# Reading an antibody interface on a DUF3363 domain-containing protein

Target, a bacterial DUF3363 domain-containing protein: MALRPCNRELAQAAKDIAADTGLAHRPVADGQRVAGIYRRSVMLASGRYTMLDDGMGFSLVPWKPVIEQRLGQQLAATVRGGGVSWEIGRQRGPAVG

Starting antibody Fv, with each chain numbered sequentially from 1: VH: QVQLQQSGADLVRPGASVKLSCTASGFTVAYNLMHWVKQRPEQGLEWIGRILLKKGIIKYAPKFQDKATLTADTSSNTAYLQLSSLTSEDTAVYYCGRGLDITSWGQGTTLTVSS VL: DIVMTQSQKLMSTSVGDRVSITCKASQIAGYDVAWYQQKPGQSPKPLIYLARMRHTGVPDRFTGSGSGTDFTLTINNVQSDDLADYFCLQVMGRISTFGAGTKLELK

This is the structural model for those sequences.
């Protein structure tokens, strides 16, 4: 029995992004800290997800309003129990002009 | 420090093949998206394709699908562009680049195809 | 394929002016557009990524704006060192494409 329909939708979105960009998908494990450039978001039936691009690939993590104005910035998050904890505050983002 | 060092200028005859190289320092080619870009004299930039060696993902612009072959070698940390069946239309400067937004560029290799 | 159109091939300006170079995508590109500066005999120099973000070392007089299909590179207080060719690049689609370029020259 399929137990998590949102996981299938997320997996398909990851496949589509990988096919389009050529970046490798890096699945996120529970409790894992991931970091990267907030490149875009994707809206799925199960919620909005953030694409973090770390130069070697990309991860999809749940989006939260706290990052709404941070497109293009280096961000980090920890995914736990289906939720996400974004590292906000004194972040040293990429040195961009 | 990220750097991309490209092979020197080359002069070749029509019909030959050539393999241009792009050696990286400061990052591992196999884990990074590598691009190739063509620029004919006094012309604009043309995207040839990109490669992510670790995952075996290679994309080509349609006009280069039968002209270009992208490869990379982990042991030498080098990306390659092979061009086949050369014609005068292949005379150009060829650049390599790193990252989806092509954030680092090599210095370019001038290829001249002449009878 | 997404076509990137830079409608002005050549723009004449004076030192101190404000110049806006435009790029229009044939399909939605979101924010996945970059801008490059190129001087004769040199490699392209990255200026802007994700439509609006300056690369390290790029002067703040260079500003990227836009999303979707309409993108602009604005150069405030143009300096003689800014006279170059400027290219947009989309990285949204399966393949990437450059605009044809805009040459900025001194009036």

The structures and binding outcomes described here all come from computation; none has been measured.

## CDR-H2, CDR-H1 and the light-chain loops

Problem: Is heavy-chain Ile57→Val + light-chain Met53→Val + light-chain Arg94→Glu deleterious to binding of the target?

Solution: Yes, it is predicted to be deleterious, so the starting design stays the current lead. There, Ile57 in CDR-H2 packs against target Gly22, Met53 in CDR-L2 packs against target Gly72, and Arg94 in CDR-L3 lies near target Ala19 and Asp20. The candidate's own contacts can't be modelled reliably. One plausible cost is charge: Glu94 would put an acid near the acidic Asp20.

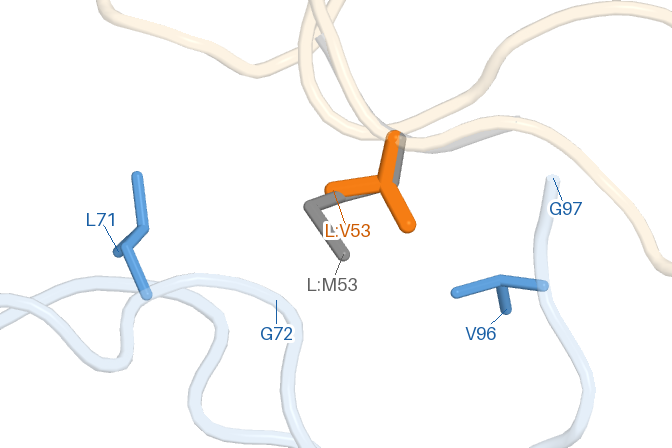
Light-chain Met53→Val laid onto the earlier design's pose, near target Leu71 and Gly72, with the old side chain gray, the new one orange and the target's residues blue. Dashes in these pictures mark polar contacts in a single prediction; only those that persist from model to model count as bonds in the text.

Problem: I'm worried heavy-chain Tyr31→Thr + light-chain Tyr31→His might wreck binding. Should I be?

Solution: No, binding is predicted to stay about the same, and the current lead is kept. In CDR-H1, heavy-chain Tyr31 packs on target Met56, while the smaller Thr31 only grazes it. In CDR-L1, His31 still packs on target Leu71, as light-chain Tyr31 did. The heavy-chain ring's contact with Met56 may therefore contribute little.

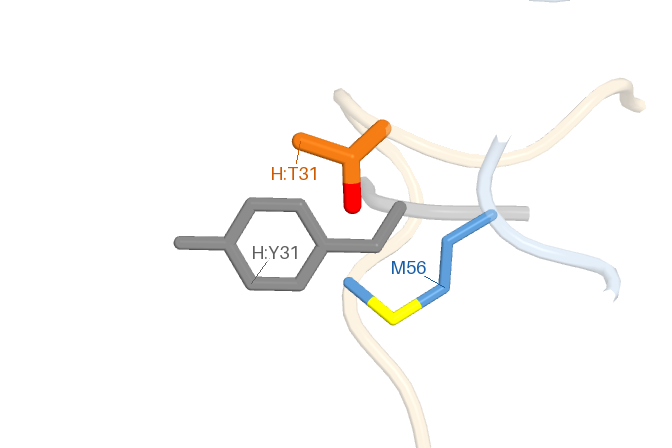
Heavy-chain Tyr31→Thr beside target Met56.

Problem: Which direction does binding move with heavy-chain Leu33→Met + light-chain Leu50→Phe + light-chain Arg54→Phe?

Solution: Downward, and by a large margin, according to the prediction; the current lead stands. Leu33 in CDR-H1 sits lightly against target Thr21, Gly22, Leu23 and Gly55. In CDR-L2, Leu50 packs on target Arg39, and Arg54 has no lasting contact with the target. The candidate's modelled pose is too uncertain to say what replaces these contacts, so the contacts don't explain the drop. A bulkier ring at position 50 fitting poorly is only a possibility.

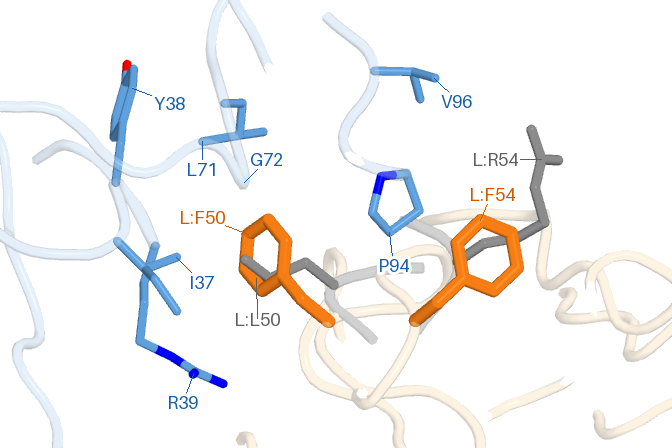
Light-chain Leu50→Phe and Arg54→Phe near target Arg39, Leu71 and Gly72.

## The light-chain acid and the CDR-H3 tip

Problem: What would you expect if heavy-chain Asn32→Tyr + heavy-chain Lys55→Ala + light-chain Asp32→Glu were applied to the binder and then tested against the target?

Solution: Expect stronger binding, by prediction; all three edits carry forward into a new current lead. In CDR-H1, Asn32 hardly meets target Gly55, whereas Tyr32 packs on both Gly55 and Met56. In CDR-H2, Lys55 packs on target Ala24, and Ala55 keeps only a faint touch. In CDR-L1, Glu32 preserves Asp32's salt bridges with target Arg39 and Arg40. Neighboring heavy-chain Leu33 also now packs on Gly22. Tyr32's larger aromatic surface may help, but the three edits can't be separated.

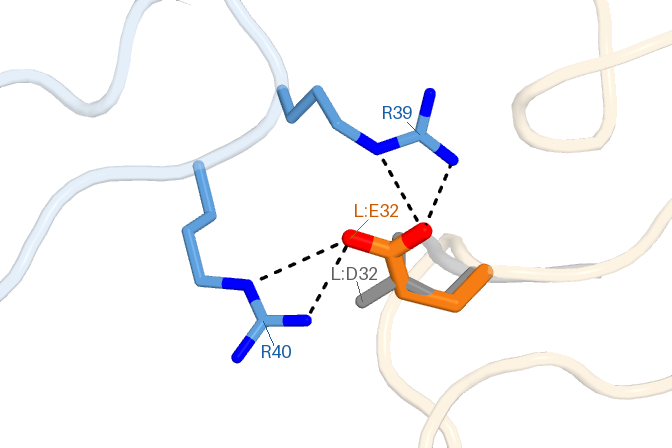
Light-chain Asp32→Glu facing target Arg39 and Arg40.

Problem: Say what heavy-chain Leu100→Ile + light-chain Glu32→Asp does to the interaction with the target.

Solution: It is predicted to loosen the interaction, so neither edit is kept. Leu100, in CDR-H3, packs on target Thr21, Leu23 and Arg39; Ile100 gives up Thr21 and meets Asp53 instead. Asp32 keeps a salt bridge with Arg39 but not the one with Arg40. Elsewhere, heavy-chain Arg50 loses its hydrogen bond to the backbone of Asp20, and Leu33 no longer packs on Gly22. The light chain gains a backbone-to-backbone hydrogen bond between Arg94 and Asp20. The shorter acid may reach the arginine pair less well in this setting.

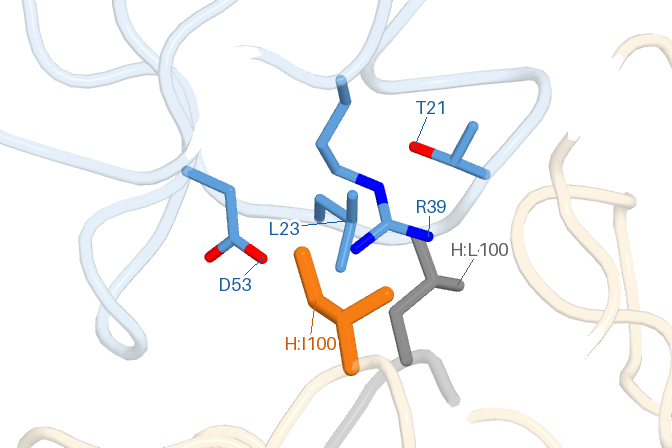
Heavy-chain Leu100→Ile among target Thr21, Leu23, Arg39 and Asp53.

Problem: Is light-chain Tyr49→Glu + light-chain Arg54→Ser + light-chain Gly93→Asp deleterious to binding of the target?

Solution: Yes, strongly so in the prediction, and the current lead remains. Framework Tyr49 makes a hydrogen bond to the backbone of target Gly72, and Glu49 finds no lasting partner. Position 54, in CDR-L2, lacks a steady contact with either side chain. In CDR-L3, Gly93 only brushes target Asp20, while Asp93 places a second negative charge close to it. That repulsion may contribute, alongside the lost hydrogen bond.

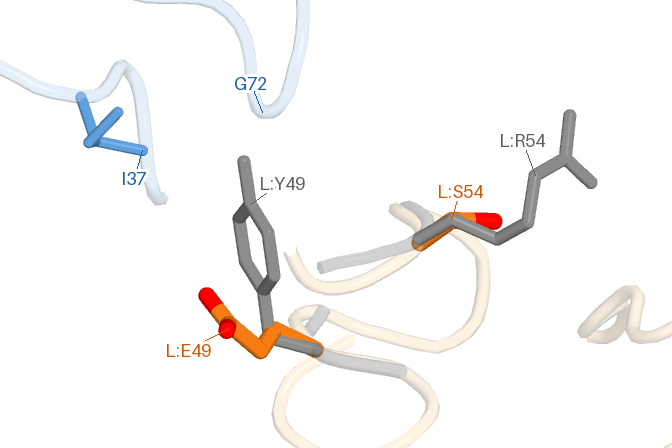
Light-chain Tyr49→Glu and Arg54→Ser near target Ile37 and Gly72.

Problem: I'm worried heavy-chain Leu52→Asn + heavy-chain Leu100→Lys might wreck binding. Should I be?

Solution: No, the pair is predicted to enhance it, and both edits enter the new current lead. In CDR-H2, Leu52 packs on target Leu23 and Ala24; Asn52 instead makes a hydrogen bond to the backbone of Gly22. In CDR-H3, Lys100 keeps Leu100's packing on Thr21, Leu23 and Arg39 and adds a hydrogen bond to the backbone of Thr21. Ala55 now packs on Ala24, and light-chain Glu32 also packs on Arg39, though Tyr49 loses its hydrogen bond to Gly72. The likely benefit is polar side chains satisfying exposed backbone, with no way to rank the two edits.

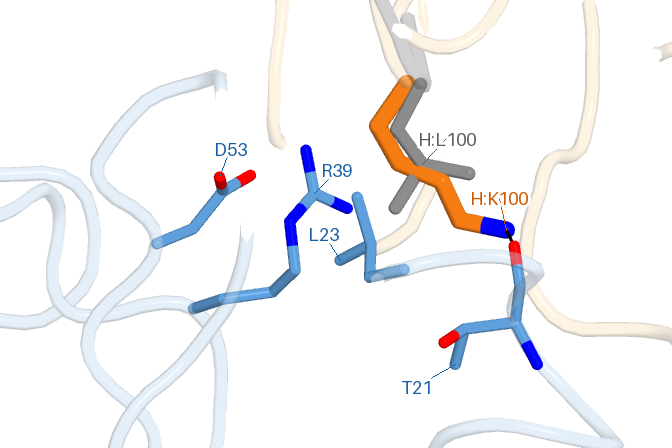
Heavy-chain Leu100→Lys among target Thr21, Leu23, Arg39 and Asp53.

## CDR-H1 and the light-chain contacts around Leu71

Problem: Which direction does binding move with heavy-chain Leu33→Phe + light-chain Tyr31→Asp?

Solution: Sharply downward, the prediction says, leaving the current lead in place. Leu33 packs on target Gly22 and Leu23. Phe33 packs on Leu23 and Met56, and its backbone bonds to that of Gly55. Around it, Arg50 loses its hydrogen bond to Asp20, Asn52 switches from the backbone of Gly22 to that of Met56, and Lys100 comes close to the like-charged Arg39. In the light chain, Asp31 loses Tyr31's packing on Leu71. The larger ring may disturb its neighbors, though Asp31 could share the blame.

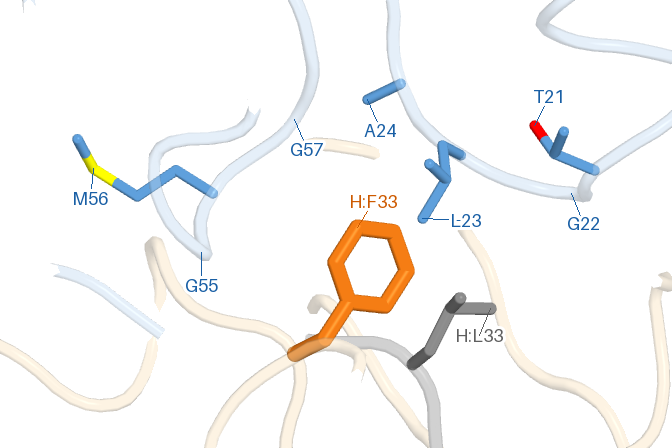
Heavy-chain Leu33→Phe near target Gly22, Leu23, Gly55 and Met56.

Problem: What would you expect if heavy-chain Tyr31→His + light-chain Leu50→Ala + light-chain Arg52→Ser were applied to the binder and then tested against the target?

Solution: Expect much weaker binding, by prediction; the current lead doesn't change. His31 still packs on target Met56. In CDR-L2, Ala50 packs on Gly72 rather than Arg39, and Ser52 loses Arg52's hydrogen bond to the backbone of Leu71. Lys100 also loses its contacts with Thr21 and nears the like-charged Arg40, while Met53 gains packing on Gln73. The short Ser52 probably can't replace what the long arginine does.

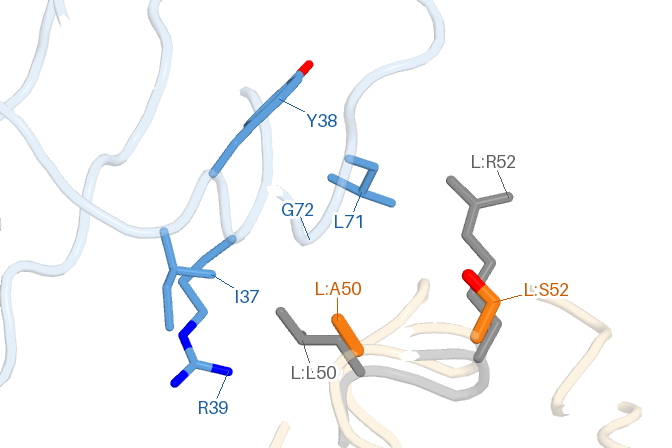
Light-chain Leu50→Ala and Arg52→Ser near target Arg39, Leu71 and Gly72.

Problem: Say what light-chain Tyr31→Pro + light-chain Arg52→Tyr does to the interaction with the target.

Solution: It loosens the interaction greatly, as modelled, and the current lead holds. Pro31 still packs on target Leu71, as Tyr31 does. Tyr52 makes no steady contact, so Arg52's hydrogen bond to the backbone of Leu71 disappears, and Glu32 stops packing on Arg39. Losing the arginine's hydrogen bond is a likely part of the cost, but Pro31 isn't cleared.

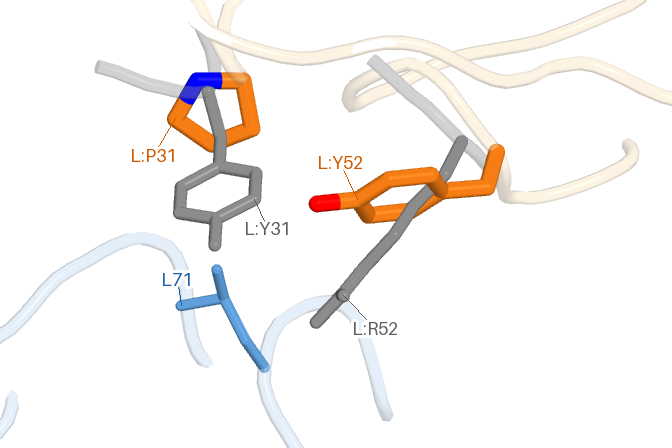
Light-chain Tyr31→Pro and Arg52→Tyr beside target Leu71.

Problem: Is heavy-chain Tyr31→Glu + heavy-chain Ile57→Thr deleterious to binding of the target?

Solution: No, it is predicted to be neutral, and the current lead is retained. Glu31 still packs on target Met56. Ile57 packs on target Ala18 and Gly22, while the more polar Thr57 only skims Gly22. Position 31 seems tolerant, perhaps because it meets just one target side chain.

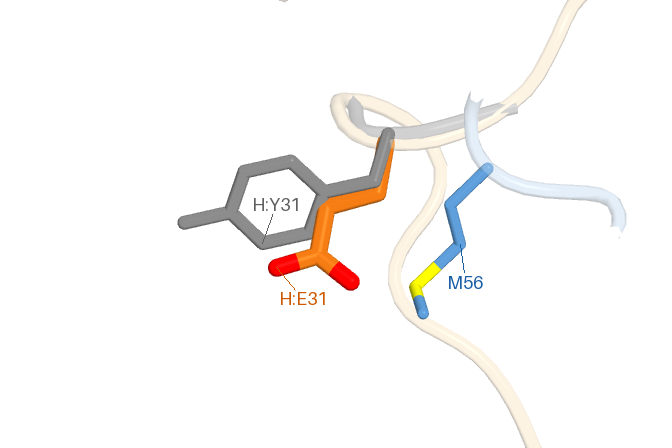
Heavy-chain Tyr31→Glu beside target Met56.

Problem: I'm worried heavy-chain Tyr31→His + light-chain Arg52→Glu might wreck binding. Should I be?

Solution: Yes, binding is predicted to worsen, so the current lead stays. His31 again keeps its packing on target Met56. Glu52 has no steady contact and loses the hydrogen bond that Arg52 makes to the backbone of Leu71. That loss is the clearer suspect, although the two edits were not tried apart.

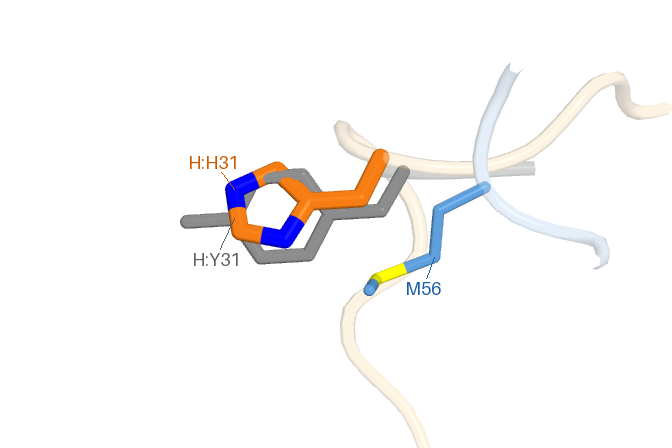
Heavy-chain Tyr31→His beside target Met56.

Problem: Which direction does binding move with heavy-chain Tyr32→Met + heavy-chain Leu33→Glu?

Solution: Steeply downward in the prediction, and the current lead is unchanged. Met32 keeps the packing on target Gly55 but drops Met56. Glu33 merely grazes Thr21 and Gly22, where Leu33 packs on Gly22 and Leu23. Lys100 loses its hydrogen bond to Thr21 and light-chain Glu32 its packing on Arg39, although Tyr49 regains its hydrogen bond to Gly72. A charged side chain probably suits this nonpolar contact poorly.

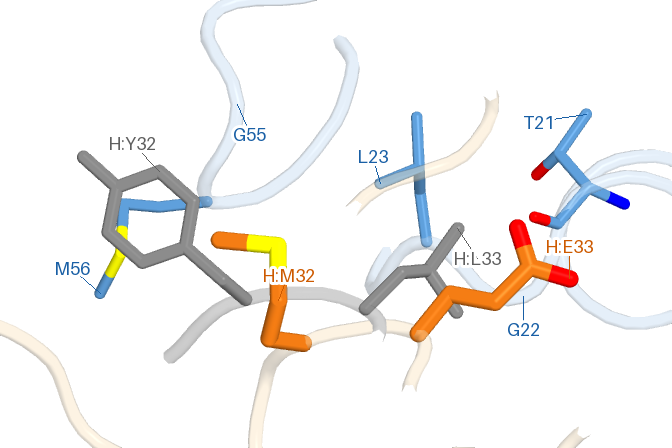
Heavy-chain Leu33→Glu and Tyr32→Met near target Gly22, Leu23, Gly55 and Met56.

## The CDR-H2 tip and CDR-L2

Problem: What would you expect if heavy-chain Ala55→Pro + heavy-chain Ile57→Leu were applied to the binder and then tested against the target?

Solution: Expect stronger binding, by prediction; both edits join the new current lead. Pro55 packs on target Ala24 just as Ala55 does, and Leu57 packs on Ala18 and Gly22 just as Ile57 does. The one added contact is Arg50 packing on Gly22. With the contacts so alike, they explain little of the gain.

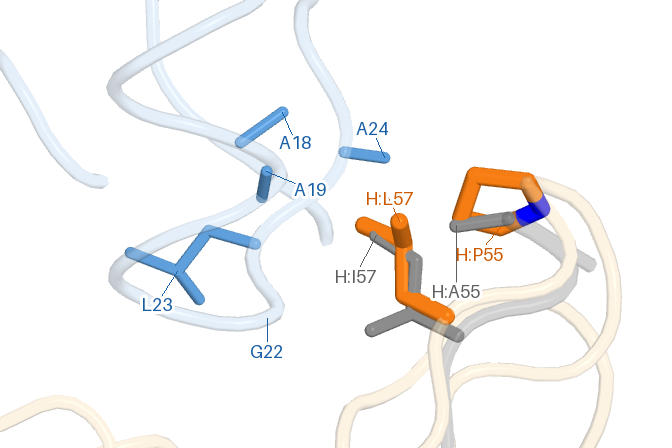
Heavy-chain Ile57→Leu and Ala55→Pro near target Ala18, Gly22 and Ala24.

Problem: Say what heavy-chain Pro55→Tyr + light-chain Leu50→Trp does to the interaction with the target.

Solution: It is predicted to loosen the interaction severely, so the current lead survives. Tyr55 still packs on target Ala24, and Trp50 packs on Gly72 as well as Arg39. Yet Arg50 loses its packing on Gly22, and light-chain Met53 loses its packing on Gly72. The bulky aromatic side chains may crowd their neighbors, with either edit or both responsible.

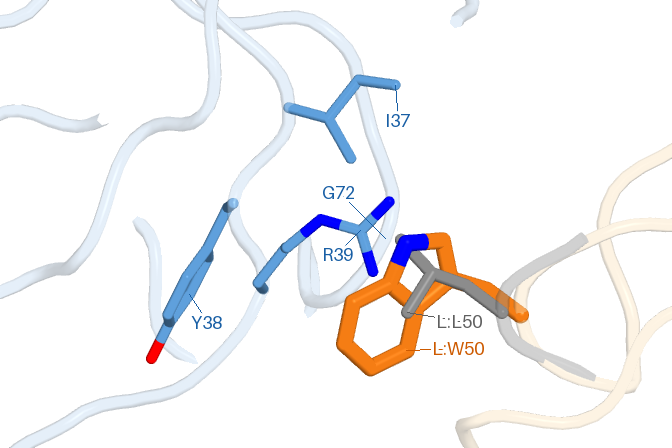
Light-chain Leu50→Trp near target Arg39 and Gly72.

## The overall best

The best design is the lead that gained Pro55 and Leu57. It also carries heavy-chain Tyr32, Asn52 and Lys100 and light-chain Glu32, and is predicted to bind far better than the start.

Final design: VH: QVQLQQSGADLVRPGASVKLSCTASGFTVAYYLMHWVKQRPEQGLEWIGRINLKPGLIKYAPKFQDKATLTADTSSNTAYLQLSSLTSEDTAVYYCGRGKDITSWGQGTTLTVSS VL: DIVMTQSQKLMSTSVGDRVSITCKASQIAGYEVAWYQQKPGQSPKPLIYLARMRHTGVPDRFTGSGSGTDFTLTINNVQSDDLADYFCLQVMGRISTFGAGTKLELK

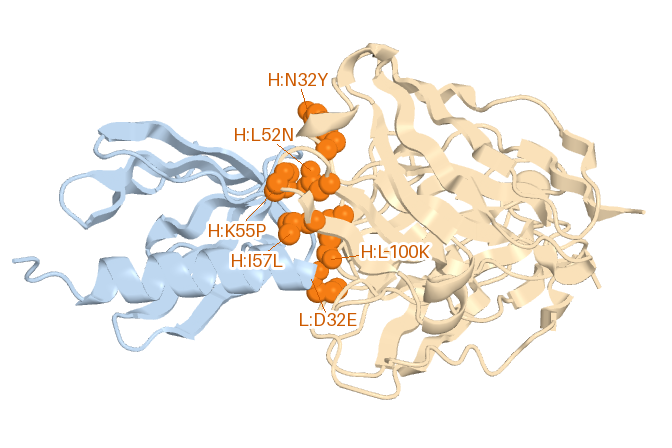
The whole final complex, with the target pale blue, the binder pale orange and the side chains that differ from the start shown as orange spheres.

## What this target wants from a binder

The predictions favor a light-chain acid at 32 facing target Arg39 and Arg40, with Glu tentatively ahead of Asp. Heavy-chain Asp101 also pairs with Arg39, though it was never varied. Long or polar side chains suit the exposed backbone: heavy-chain Arg50, Asn52 and Lys100 serve the stretch from Asp20 to Gly22, and light-chain Arg52 serves Leu71. Every replacement of Arg52 came in a weaker candidate, always with another edit.

Compact nonpolar side chains fit best at heavy-chain 33, 55 and 57 and light-chain 50. Leu is the safest choice at heavy-chain 33 and light-chain 50, since every alternative tried there belonged to a much weaker candidate. Heavy-chain Tyr32 looks useful against Gly55 and Met56, while heavy-chain 31 appears forgiving.

What to avoid, with the doubt that combined edits leave, is added acid near target Asp20, charge at heavy-chain 33, and large aromatic side chains at light-chain 50 or heavy-chain 55.